Side-chain replacements in a minibinder against VapC

The target was ribonuclease VapC from Glycomyces.

Target sequence: MSPARFLIDTSVLTRLLLADGENHGWDRAAEAGLIALCSPVELEYLRTARSKEHGREIEQIFLDLFGWVSADERMFRRAREVQRELLWRGEHRGSSPVDLLIAATAELNDLTLLHLDNDFECIARVTGQPMERFGPPRT

Starting binder: DLEEEYKSMNPEEKKLWDAARRKLERRLAKSGRSLASNPKLQNLLLRTYYRKAKEAAAAKKAAQ

Predicted structure:
């Protein structure tokens, strides 16, 4: 079983990989293997690859640094259930399909979702799942 | 400080750290320019490789 405790969204992944990013305080968790990726995030991030070779480099970095959460049908079913609840609340336009899949993955695998997107709060109100905002405290 | 941390390591730890450093060097030799220009990510990879090397060594000893 993976030691991961956190699942990250695409924005957090971008920030973790930035060369000149601010001190976000998550480097120790990453080096300890506590941070995982999932398929929706990988698919979304790999759109930034400039070439086949760059894409291969990114994929190897993923394998080296992060835990992996496999996709399964439960993720899609749960995302659909949550979207339906958001629709009943009139809040469904605040969360993208990718956000719903990421949140469902974290929920089903008992991972805290680490994010930079306020739209995940609508999802958390439906599911009650733990979420944490990435980055240093704002002053 | 990486240098201070290395100096405090025992010989077994240094051996594993040196192996992790060699793995990073092989990645840099094969990799594109984006990793070469990212010392923060290089450090993160180095420390991750070291952790994995320690885990592998511990598992090997437990199997003996």
């Amino acid at each position: 079983m993976s030691p991961a405790r956190f699942l990250i969204d695409t924005s957090v992944l971008t920030r973790l990989l930035l060369a000149d990013g601010e001190n976000h305080g998550w480097d120790r968790a990453a080096e300890a293997g506590l941070i995982a990726l999932c398929s929706p995030v990988e698919l979304e991030y790999l759109r930034t690859a400039r070439s086949k070779e760059h894409g291969r480099e990114i994929e190897q970095i993923f394998l080296d640094l992060f835990g992996w959460v496999s996709a399964d049908e439960r993720m899609f079913r749960r995302a659909r259930e949550v979207q339906r609840e958001l629709l009943w609340r009139g809040e469904h336009r605040g969360s993208s399909p990718v956000d719903l899949l990421i949140a469902a993955t974290a929920e089903l695998n008992d991972l805290t979702l680490l994010h930079l997107d306020n739209d995940f709060e609508c999802i958390a109100r439906v599911t009650g799942q733990p979420m944490e905002r990435f980055g240093p405290p704002r002053t | 400080d990486l240098e201070e941390e290395y100096k405090s390591m025992n010989p077994e730890e240094k051996k594993l750290w040196d192996a992790a450093r060699r793995k990073l060097e092989r990645r840099l030799a094969k990799s594109g320019r984006s990793l070469a220009s990212n010392p923060k990510l290089q450090n993160l990879l180095l420390r991750t490789y070291y952790r994995k090397a320690k885990e592998a060594a511990a598992a090997k000893k437990a199997a003996q």

All structures and outcomes below were computed, and none was confirmed by experiment.

1. The first step made L35D+L45Y in the starting binder, whose L35 backbone hydrogen-bonded to target E57 and whose L45 lay against target D64 and L65. Predicted binding was weaker. Y45 kept both neighbors, but D35 lost the bond and put a negative charge beside target E57, making repulsion a likely contributor.

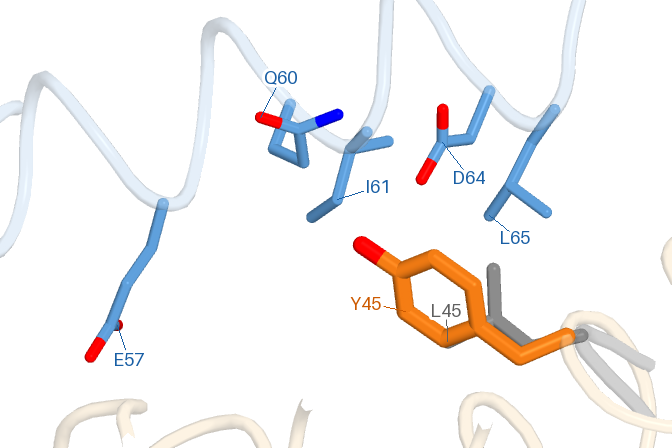
L45Y near target I61, D64 and L65, with the old side chain gray, the new one orange and target residues blue. Dashes in these pictures mark polar contacts in a single prediction; the text counts only contacts that most of the models share.

2. L44F+L45H replaced binder leucines that together covered target A30, E31, D64 and L65. The modelled interface deteriorated. The binder shifted, bringing F44 against target L17, E57, I58 and I61, and H45 against target L17. The rings may have fitted poorly in the original arrangement.

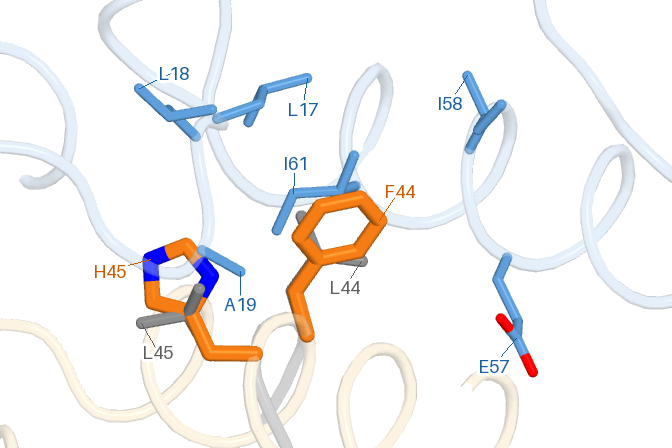
L44F+L45H near target L17, E57, I58 and I61, with the old binder laid onto the new pose.

3. R27H+N38Q+Y49M+K52S changed three binder residues that bonded to target D64, along with N38, which hydrogen-bonded to the backbone of target L17. The calculation strongly disfavored it. H27 still bonded to target D64, but M49 only rested against it, S52 disengaged and Q38 lost its bond. The accumulated loss of polar contacts probably mattered.

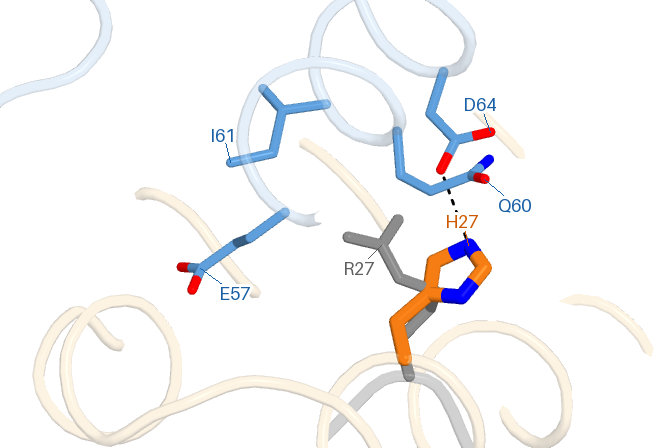
R27H beside target Q60 and D64.

4. L44M+R51G altered the binder's fourth helix, where L44 touched target A30, E31 and L65, and R51 bonded to the backbone of target E31. Predicted binding was reduced. M44 occupied a similar patch, whereas G51 made no lasting contact. Glycine, which lacks a side chain and tends to loosen helices, was the likelier cause.

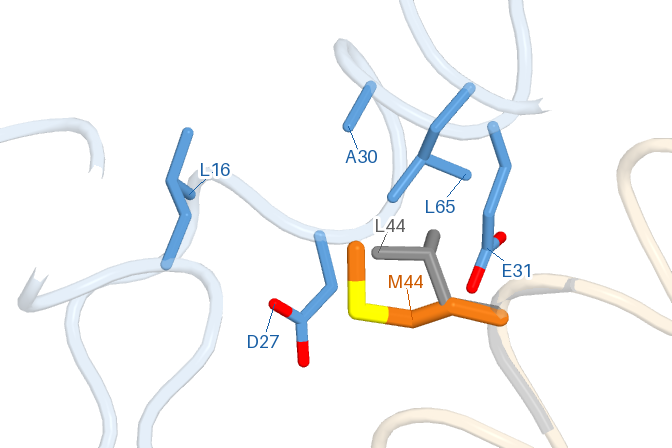
L44M among target D27, A30, E31 and L65.

5. N38P+R47A replaced the binder's loop asparagine, which met target L17 and A19, and an arginine resting on target E31. The pair was predicted to destabilize the complex. A47 retained its contact, but P38 came away and binder L41 left target L17 and I61. Proline cannot donate a hydrogen bond and may also have reshaped the loop.

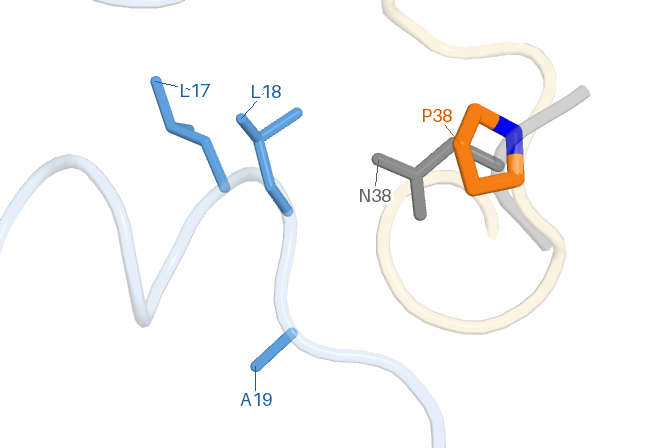
N38P beside target L17, L18 and A19.

6. L45P+R47Q+R51Q+K52S changed binder residues spanning target E31, A32, D64 and L65. Predicted binding was far weaker. The binder could not be placed reliably, so its new contacts were unknown. Proline plausibly disrupted the fourth helix, although its effect was not isolated.

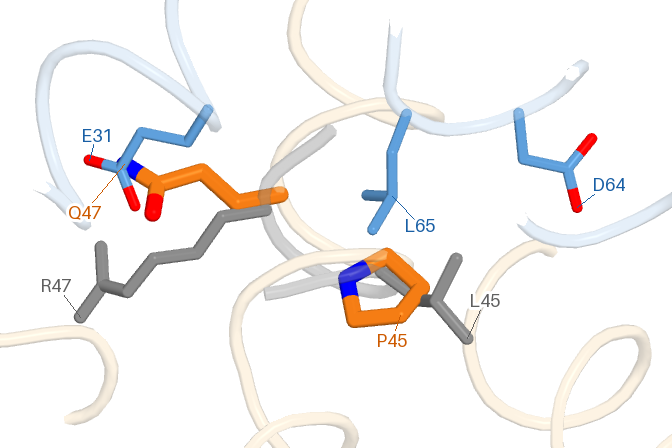
L45P+R47Q near target E31, D64 and L65, with the variant laid onto the earlier design's pose.

7. N38Q+K52R lengthened two binder side chains that bonded to the target backbone, at L17 and D64 respectively. The calculation disfavored this step. Both bonds survived and R52 added one to the backbone of target L63, while binder L41 lost target I61. These contacts did not clearly explain the result.

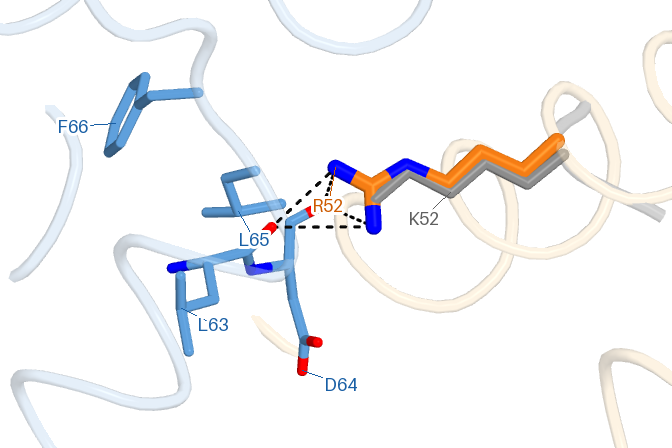
K52R beside target L63, D64 and L65.

8. R27D+Y49R replaced two binder partners of target D64, one forming a salt bridge and the other a hydrogen bond. The modelled interface deteriorated sharply. R49 formed its own salt bridge with that aspartate, but binder D27 found no stable partner. An acid near this acidic surface, the loss of the tyrosine ring, or both may have been responsible.

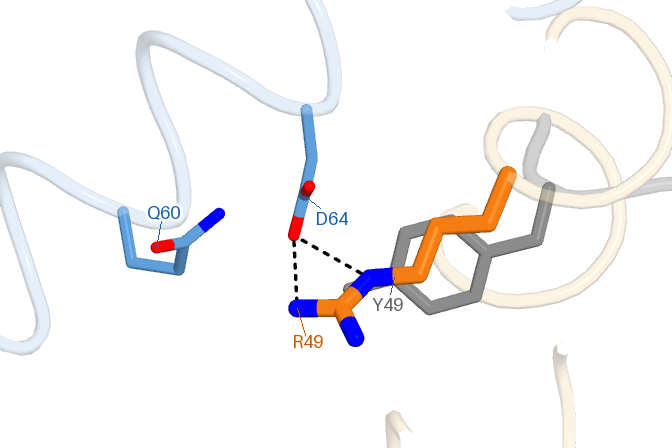
Y49R beside target Q60 and D64.

9. Next came S34A+K40R+L44K+R47F. Binder S34 had grazed target R50, H54 and E57, K40 had bonded to target H24, and L44 and R47 had shared target E31. Predicted binding was essentially unchanged, and the starting design remained the running best. R40 and K44 both formed salt bridges with target D27, but binder L45 lost target L65. The cost of stripping water from charged groups may have offset the new bonds.

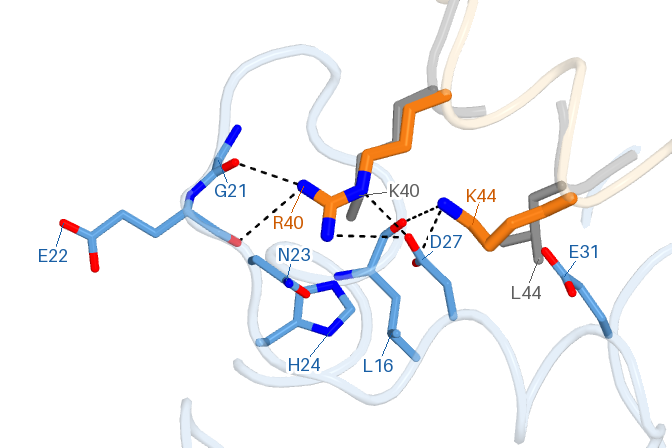
K40R+L44K near target L16, G21, E22, H24 and D27.

10. G32T+L44M changed a binder loop glycine, whose backbone bonded to target E57, and the leucine over target A30, E31 and L65. The modelled interface improved, and this design became the running best. T32 kept the backbone bond, added another hydrogen bond to target E57 and nestled against target E53 and H54. M44 touched target D27, E31 and L65. Threonine's hydroxyl and methyl groups offered a plausible explanation, though neither replacement was tested alone.

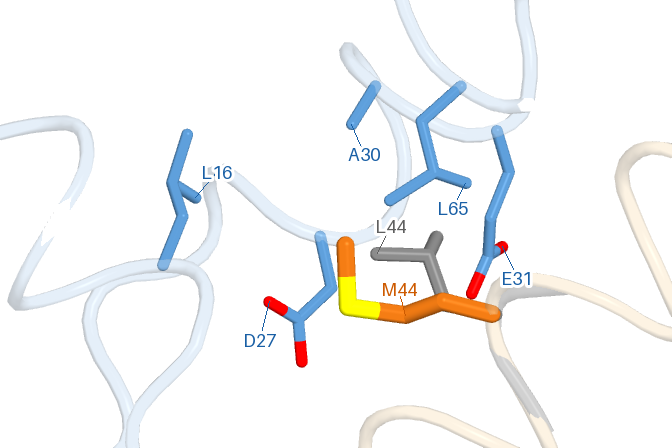
L44M with target D27, E31 and L65.

11. N38G+R47H was made in the new running best, where N38 bonded to target L17 and R47 lay on target E31, near the like-charged target R28. Predicted binding was weaker. H47 relieved that charge pairing, but G38 detached and binder T32 lost much of its hold. A more flexible loop may have unsettled its neighbors.

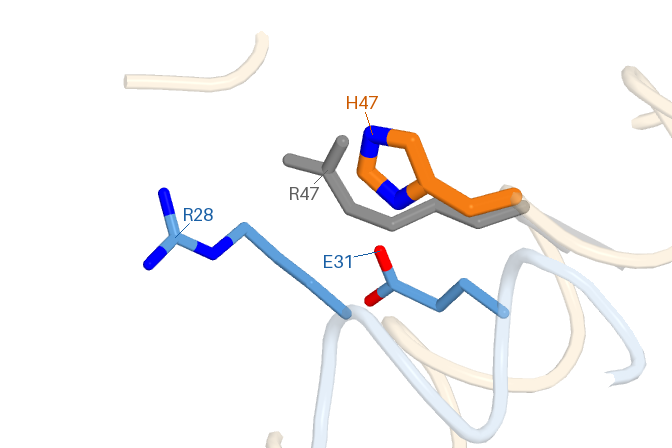
R47H beside target R28 and E31.

12. R27T+T32N+R47H+K52N altered two binder contacts with target D64, one with target E31, and the threonine against target E53, H54 and E57. The combination was disfavored by the calculation. H47 held its contact, but N32 kept only target E53, and T27 and N52 largely let go of target D64. Thinner contact along this target helix was the probable cost.

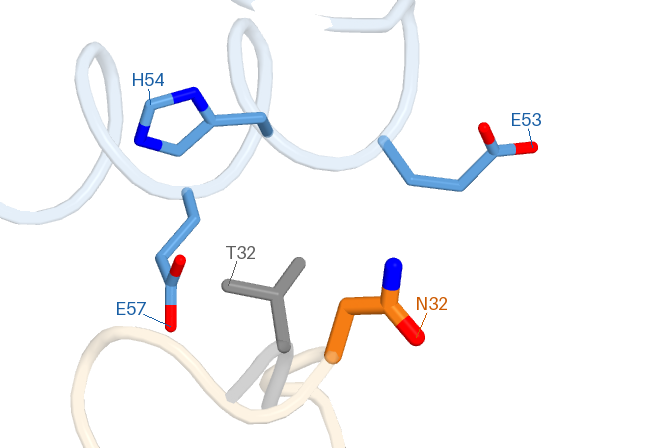
T32N beside target E53, H54 and E57.

13. N43R+M44N replaced a binder asparagine that only brushed target E31 and the methionine against target D27, E31 and L65. Predicted binding stayed about level, so neither replacement was kept. R43 remained peripheral, while N44 hydrogen-bonded to both target acids and still touched target L65. Polar bonds apparently could stand in for some packing here.

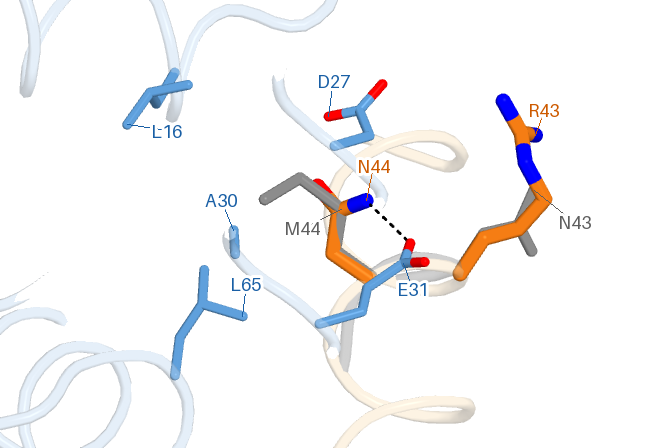
N43R+M44N near target D27, E31 and L65.

14. R27S+T48H+R51S+K52N changed binder residues contacting target E31, A32, Q60, D64 and L65. It was predicted to destabilize the complex greatly. H48 bonded to the target backbone at E31 and D64, but the three shortened side chains lost their bonds, and binder T32 lost its packing. The histidine's gains seemingly could not cover those losses.

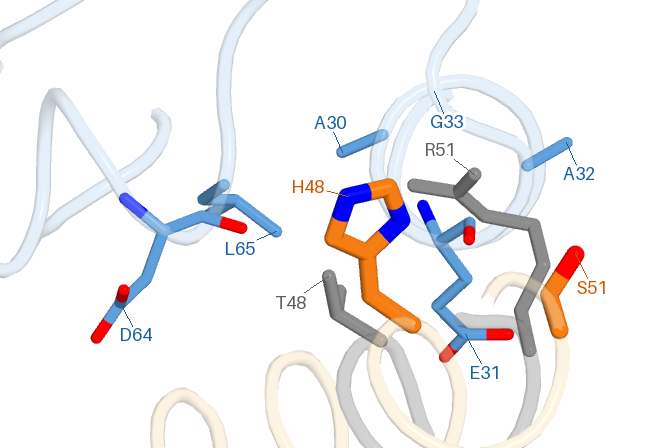
T48H+R51S near target E31, A32, D64 and L65.

15. W17F+R27M+S31A+R47Y followed. Binder W17 had no persistent target contact, S31 skimmed target E57, R27 met target Q60 and D64, and R47 lay near target R28 and E31. Predicted binding was stronger, and all four replacements entered the running best. M27 kept target Q60 without the salt bridge, Y47 kept target E31, and binder S34 gained a hydrogen bond to target H54. F17 and A31 added no contacts. Removing a positive charge near target R28 may have helped, but H47 had also done so in disfavored designs, and no single replacement could be credited.

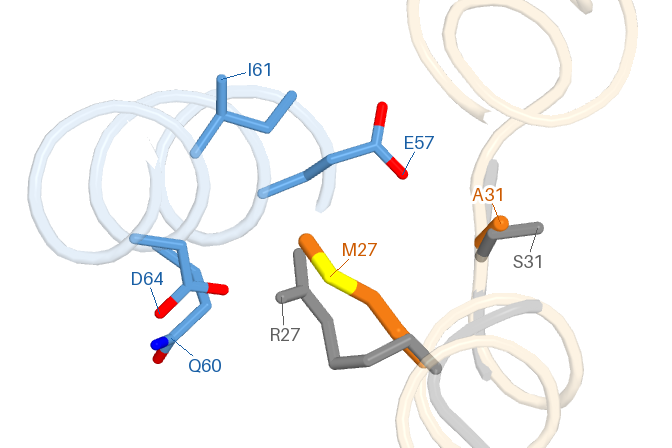
R27M+S31A near target E57, Q60 and D64.

16. T32Y+N38L replaced the binder threonine against target E53, H54 and E57 and the asparagine against target L17 and A19. Predicted binding was greatly reduced. Y32 touched only target E57 and L38 only target L18, neither forming a hydrogen bond, and binder S34 lost target H54. Both sites seemed better suited to compact polar side chains.

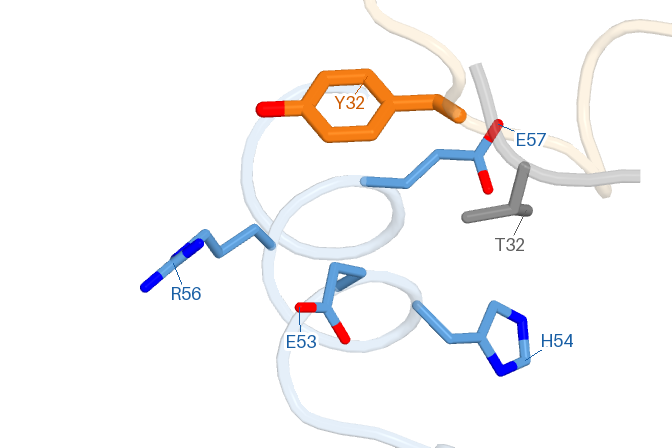
T32Y beside target E53, H54, R56 and E57.

The best design came from step 15 and carried W17F+R27M+S31A+G32T+L44M+R47Y. Its interface was modelled with confidence, and its predicted binding was far stronger than that of the starting binder.

Final binder: DLEEEYKSMNPEEKKLFDAARRKLERMLAKATRSLASNPKLQNMLLYTYYRKAKEAAAAKKAAQ

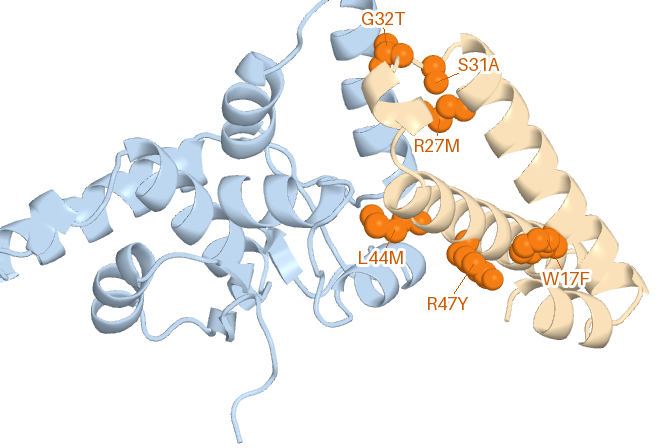
The whole final complex, with the target pale blue, the binder pale orange and side chains that differ from the start as orange spheres.

The predictions favored compact polar residues in the binder's loops: threonine at 32 against target E53, H54 and E57, and asparagine at 38 bonding to the backbone of target L17. In the fourth helix, they favored keeping binder L41 on the hydrophobic target L17 and I61, T48 on target L65, Y49 on target D64, and the long R51 and K52 reaching the target backbone at E31 and D64. Every design that replaced binder N38, L45, Y49, R51 or K52 fared worse, though always with other changes present.

Binder position 44 appeared to accept leucine, methionine, lysine or asparagine. Uncharged methionine at 27 and tyrosine at 47 suited the best design, and extra salt bridges brought no evident gain. The calculations argued against acids facing target E57 or D64, proline or glycine at binder position 38 or in the fourth helix, rings at both 44 and 45, and shortening several hydrogen-bonding side chains at once.